Q: The target is the SgrAlc control protein from Pseudomonadota, possibly just one domain of it: MGPTSNFGPVIRSLRQRQRWSQERLAELANLNRTYVGEIERGDVVPSLLTAHKLAVALQTPLSVLIARCEHRATACGSGKPAGN

The starting minibinder is: MSLEEEFDREFEEFFEENEEEIERQVEKEGGGSLSEFKRRMRRLLRREIRSEEDIEEIMSLMASMSPEAFVIVIRYFMRQFEQ

Folding the sequences together gives this model.
Amino acid sequence: MGPTSNFGPVIRSLRQRQRWSQERLAELANLNRTYVGEIERGDVVPSLLTAHKLAVALQTPLSVLIARCEHRATACGSGKPAGN
Amino acid sequence: MSLEEEFDREFEEFFEENEEEIERQVEKEGGGSLSEFKRRMRRLLRREIRSEEDIEEIMSLMASMSPEAFVIVIRYFMRQFEQ
């Protein structure tokens, strides 16, 4: 079982901190709402440009988002995921 | 000039300006060679290109990151799409 992308959960966490709906995030990122939902659930892997649009909308550098994805996968070898 | 030729020119200029630092980061990250990374990255990014606007957006994104951050981000997407 290869690792699923941690990108979706990271995006969802940041959106929820802003108290935004998926519709609001999609509007700010100029993306389709259904597509945002698919990304957050891990149903699709976003392209580089799509990930960039989400990062800009969330006012978080793309490198920081990716570092968070990598941290969940590699921190302390097998650390528990951060709480939602 | 085709979109692919325009992209390839911008891509080559980016690497020429940052070659040594990118090479250091590629080797640090458990690396293959810079030339292999460059080839894989070109393939990855060509998938994004549908217009000149996409080229501009990609190049702007790449210029906004330090070489360290850039290699991390690109390798992440390589792992997602190069199954």

A: All structures and binding effects here are computed, not observed in experiments.

Q: The first trial is Ile72→Ala + Tyr76→Val + Phe77→Leu in the binder. Ile72 grazes the target's Ile66, Tyr76 contacts Ile66 and Cys69 and hydrogen-bonds to Ser5, and Phe77 meets Ser47, Leu48, Ala51 and Ile66. What's the likely effect?

A: Likely a large loss in binding. Ala72 still grazes Ile66, Val76 touches Ile66 and Glu70, and Leu77 keeps only Leu48. Binder Glu48 and Phe81 also lose contacts with target Ser47. Shrinking both aromatics probably underfills the interface, though no mutation is isolated.

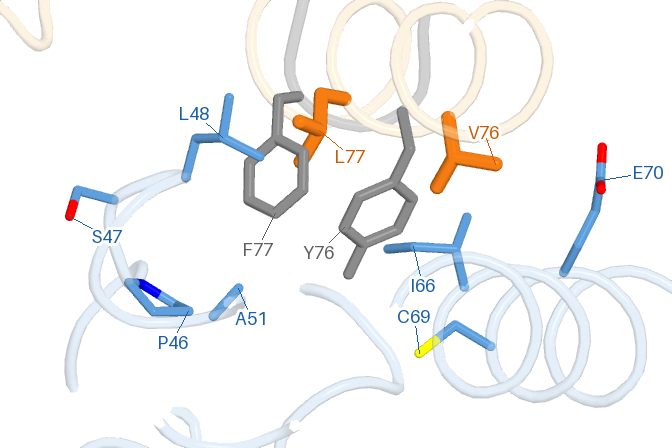
Tyr76→Val and Phe77→Leu near target Leu48, Ala51 and Ile66, with old side chains gray, new ones orange and target residues blue. These views use one predicted model apiece and draw its polar contacts as dashes; the text follows the consensus of the predictions, so the two can differ.

Q: Predict how Tyr76→Phe shifts affinity. It removes the hydroxyl from the residue bonded to target Ser5.

A: Neither way; affinity is likely unchanged. Phe76 keeps Ile66 but loses Ser5 and Cys69, suggesting the hydrogen bond is dispensable. The starting design remains the current lead.

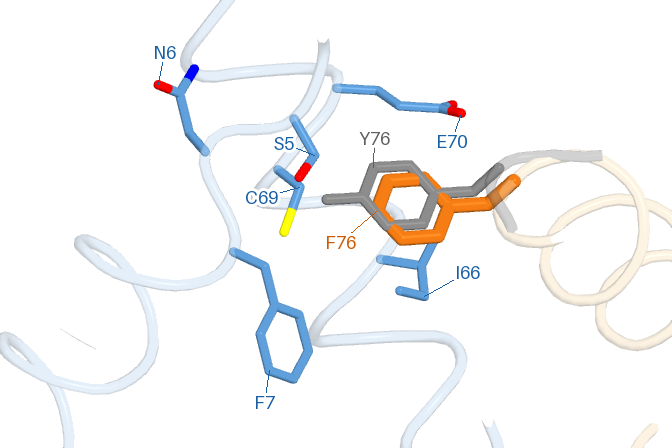
Tyr76→Phe near target Ser5, Ile66 and Cys69.

Q: Binder Leu61 sits against target Leu48, His52 and Leu62. Does Leu61→Phe give the target a stronger partner?

A: No, a weaker one is predicted. Phe61 has the same neighbors, but binder Glu48 no longer rests against target Ser47. The ring may be too bulky for a spot that leucine already fills.

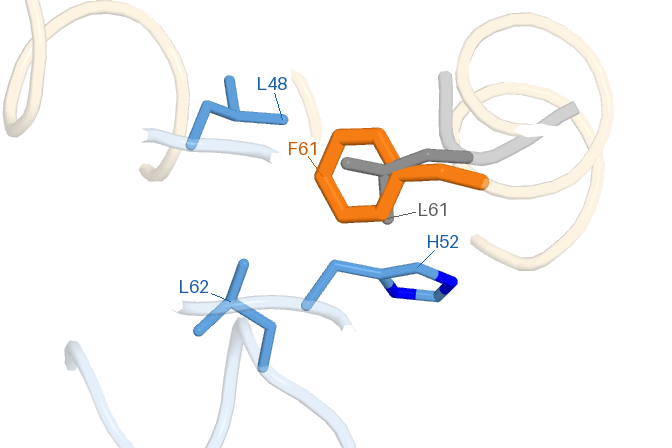
Leu61→Phe near target Leu48, His52 and Leu62.

Q: Binder Phe81 covers the target's Val45, Pro46 and Ser47 loop. Which direction does binding move with Phe81→Val?

A: Nowhere; it is predicted to stay flat. Val81 has no lasting target contact, so this loop patch seems to contribute little. The mutation is not kept.

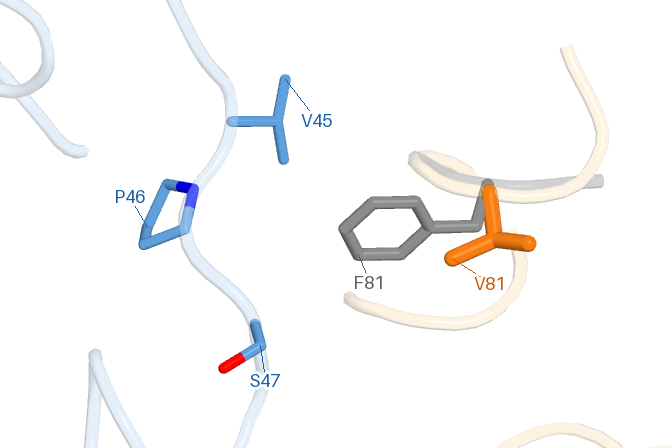
Phe81→Val near target Val45, Pro46 and Ser47.

Q: Leu45, in the binder's second helix, just brushes target Leu48. Is Leu45→Phe worth synthesizing for tighter binding?

A: No, it is predicted to bind worse. Phe45 makes fuller contact with Leu48, which doesn't explain the loss. Perhaps the ring crowds the binder's own helices.

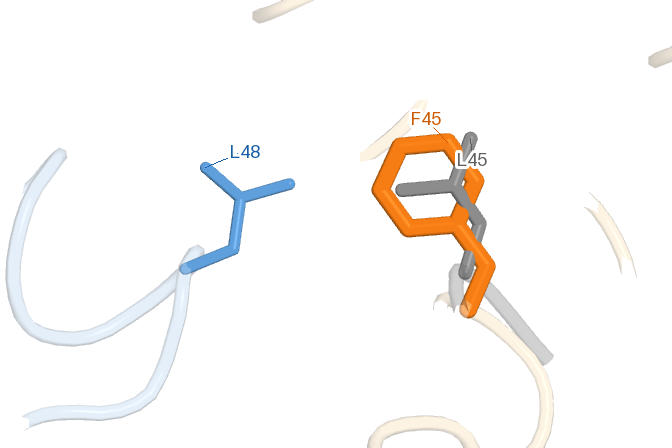
Leu45→Phe near target Leu48.

Q: Next is Tyr76→Ser + Phe77→Lys + Gln80→Phe. Both original aromatics contact target Ile66, and Gln80 touches Val45. Is this stronger or weaker than the current lead?

A: Far weaker, by prediction, with no reliable binding arrangement. A small polar residue and a charged one probably suit the hydrophobic surface poorly, but the three effects can't be separated.

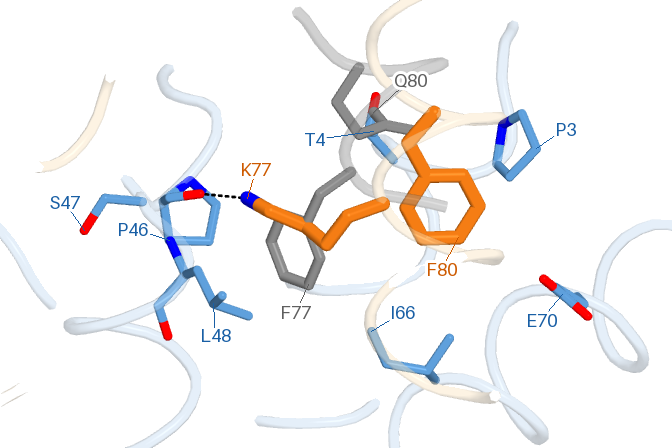
Phe77→Lys and Gln80→Phe near target Thr4, Leu48 and Ile66.

Q: What's the likely effect of Leu61→Tyr + Tyr76→Leu + Phe81→Ile? The originals meet target Leu48, His52 and Leu62; Ser5, Ile66 and Cys69; and the Val45 loop, respectively.

A: Likely a large loss, and the binder's placement becomes uncertain. Crowding at 61 would fit the earlier phenylalanine result, and losing the ring at 76 may add to it.

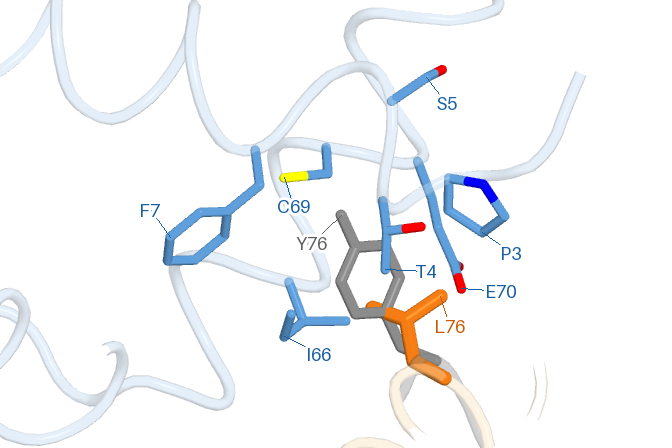
Tyr76→Leu near target Ser5, Ile66 and Cys69.

Q: Predict the shift with Glu57→Arg + Val73→Glu + Tyr76→Leu. Glu57 touches target Leu49, Val73 nestles among Leu62, Ser63 and Ile66, and Tyr76 adjoins Ile66 and Cys69.

A: Downward; affinity likely drops sharply, and no dependable complex emerges. Burying a charge at 73 is a plausible cause, since it must shed water for largely nonpolar neighbors, but the other mutations may contribute.

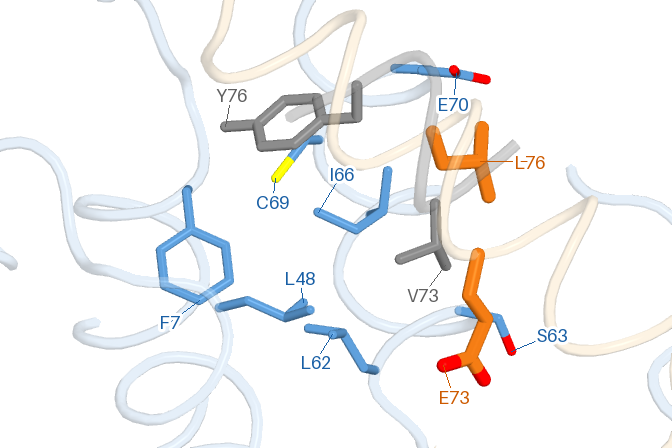
Tyr76→Leu and Val73→Glu near target Leu62, Ser63 and Ile66.

Q: Could you check whether Glu16→Arg + Met65→Ile + Phe81→Ala makes a stronger partner? Of the originals, only Phe81 steadily touches the target, at the Val45 loop.

A: No, the prediction is a weaker one. Arg16 and Ala81 make no lasting contact, while Ile65 skims target Ser63. Valine at 81 gives up the same loop harmlessly, so the contacts leave the cause unclear.

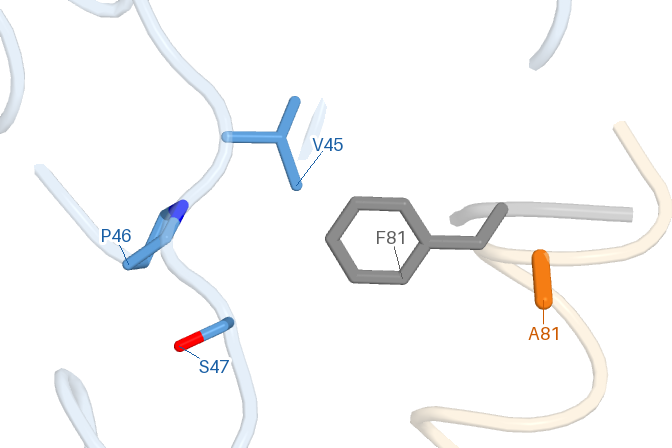
Phe81→Ala near target Val45, Pro46 and Ser47.

Q: Ile74, in the binder's fourth helix, lightly touches target Leu48. Which way does binding move with Ile74→Leu?

A: Upward, in the prediction, making this the current lead. Leu74 still only grazes Leu48, but binder Tyr76 gains contact with target Glu70. Leucine favors helices and may seat this one better, an indirect benefit.

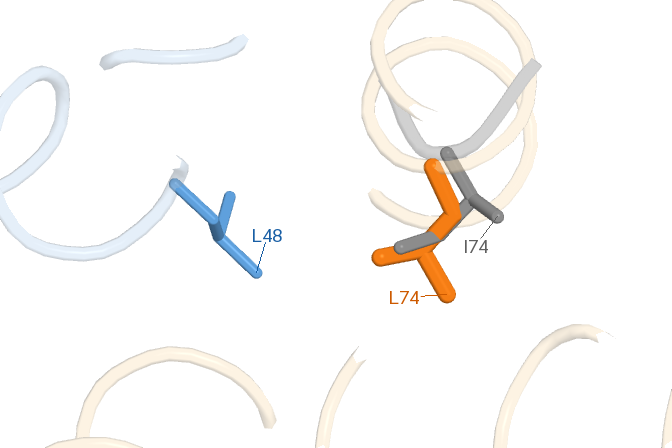
Ile74→Leu near target Leu48.

Q: Binder Val73 fits against target Leu62, Ser63 and Ile66. Is Val73→Ala worth synthesizing?

A: No, binding is expected to be far worse. Ala73 only skims Ile66, and binder Glu48 and Ile58 lose, respectively, a hydrogen bond and a contact with target Leu49. Valine probably fills a hollow that steadies the wider interface, which also fits the glutamate trial.

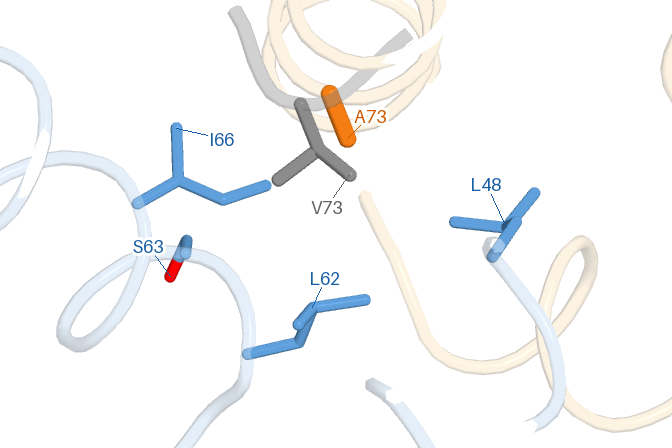
Val73→Ala near target Leu62, Ser63 and Ile66.

Q: Is Glu48→Met + Glu57→Lys + Phe81→Leu stronger or weaker? In the current lead, Glu48 touches target Ser47 and hydrogen-bonds to the backbone of Leu48 and Leu49. Glu57 meets Leu49 and His52, and Phe81 meets Val45 and Ser47.

A: Predicted weaker. Met48 touches both leucines without hydrogen bonding, while Lys57 and Leu81 lose steady contact. Glutamate probably caps the exposed backbone NH groups at the start of the target's helix, which methionine cannot do, though this trial doesn't isolate that.

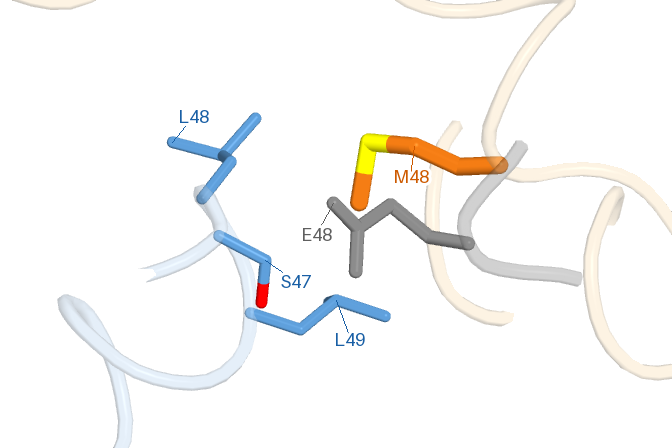
Glu48→Met near target Ser47, Leu48 and Leu49.

Q: What's the likely effect of Glu57→Arg alone, replacing the residue beside target Leu49 and His52?

A: Likely a gain, and it joins Leu74 in the current lead. Arg57 only brushes Leu49, so direct contacts don't explain it. The earlier losses with arginine or lysine here may stem from their accompanying mutations.

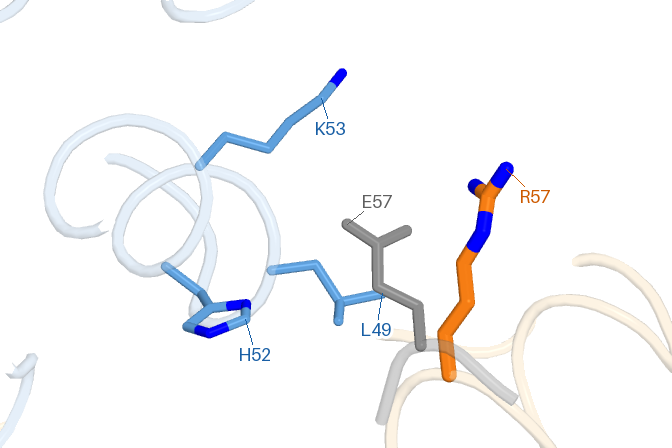
Glu57→Arg near target Leu49, His52 and Lys53.

Q: Binder Ile72 has only a glancing contact with target Ile66. Predict the shift with Ile72→Arg.

A: Neither direction; affinity is likely unchanged, and the mutation is dropped. Arg72 forms a salt bridge with target Glu70, but competition from water may cancel the benefit.

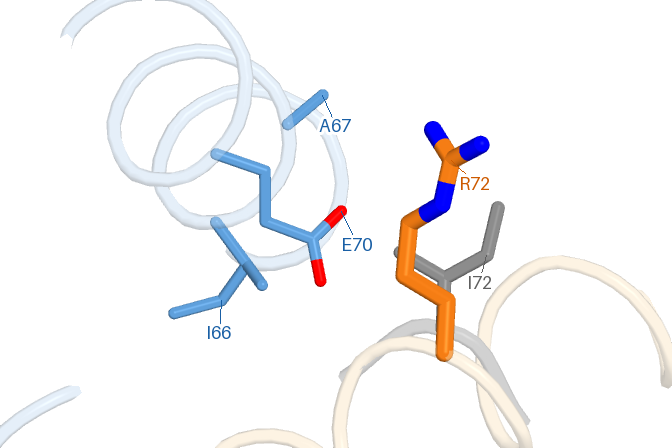
Ile72→Arg near target Ile66 and Glu70.

Q: Does Ile58→Val + Ile72→Arg + Gln80→Ala give a stronger partner? Ile58 contacts target Leu48 and Leu49, Ile72 grazes Ile66, and Gln80 touches Val45.

A: No, an equivalent one is predicted, so the current lead stands. Val58 keeps only Leu49, Arg72 pairs with Glu70, and Ala80 and binder Tyr76 reach target Thr4. Gains and losses may offset each other.

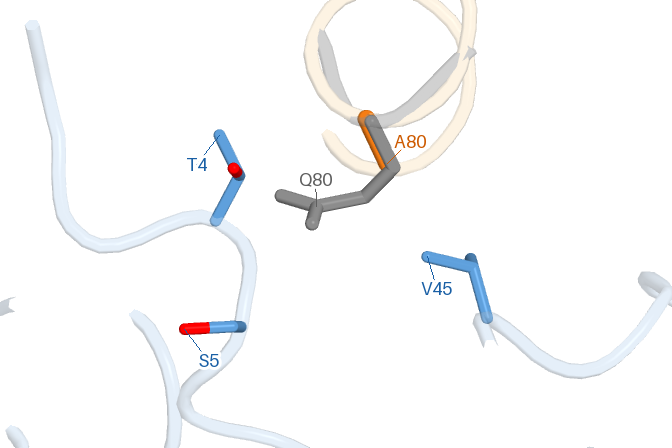
Gln80→Ala near target Thr4, Ser5 and Val45.

Q: Which direction does binding move with Ile58→Val + Tyr76→Phe + Gln80→Ala? Ile58 and Gln80 start as before, while Tyr76 contacts target Ile66 and Cys69 and hydrogen-bonds to Ser5 and the Phe7 backbone.

A: Upward, by prediction, and all three are kept. Val58 holds Leu49, Ala80 touches Thr4, and Phe76 trades the hydrogen bonds for contact with Pro3, Thr4 and Phe7, retaining Ile66 and Cys69. The smaller residue at 80 may let the target's N-terminal segment close around the ring. Neither Phe76 alone nor the other two alongside Arg72 helped earlier, so credit belongs to the combination.

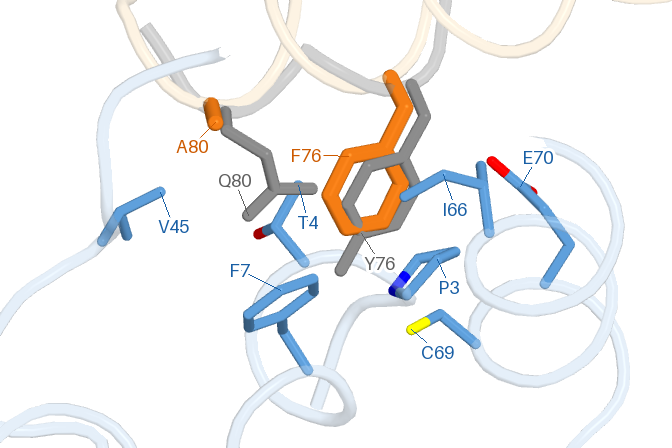
Tyr76→Phe and Gln80→Ala near target Pro3, Thr4, Phe7 and Ile66.

Q: Which design is best overall?

A: That last one, carrying Glu57→Arg + Ile58→Val + Ile74→Leu + Tyr76→Phe + Gln80→Ala. It is predicted to bind far better than the start, with a confidently modelled interface: MSLEEEFDREFEEFFEENEEEIERQVEKEGGGSLSEFKRRMRRLLRREIRSEEDIERVMSLMASMSPEAFVIVLRFFMRAFEQ

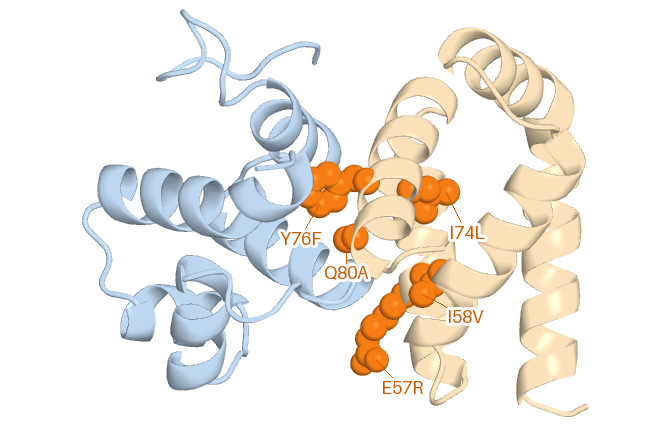
The final complex, with the target pale blue, the binder pale orange and the changed side chains as orange spheres.

Q: What does this target want from a binder?

A: The predictions favor closely fitted hydrophobic side chains against target Leu48, Leu62 and Ile66. That means binder Leu61 and Val73, and probably aromatic rings at 76 and 77, with Phe76 alongside Ala80 and Val58 in the best combination. At the edges, the best design keeps Glu48 bonded to the backbone of target Leu48 and Leu49, and Arg79 paired with Glu70, though neither is tested alone. Leu74 and Arg57 help despite little direct contact.

The predictions argue against phenylalanine at 45 or 61, against shrinking Val73 and, from combined trials only, against charges at 73 or 77 and nonaromatic residues at 76. Extra contacts need not help: the ring at 81 and a salt bridge from 72 both appear optional.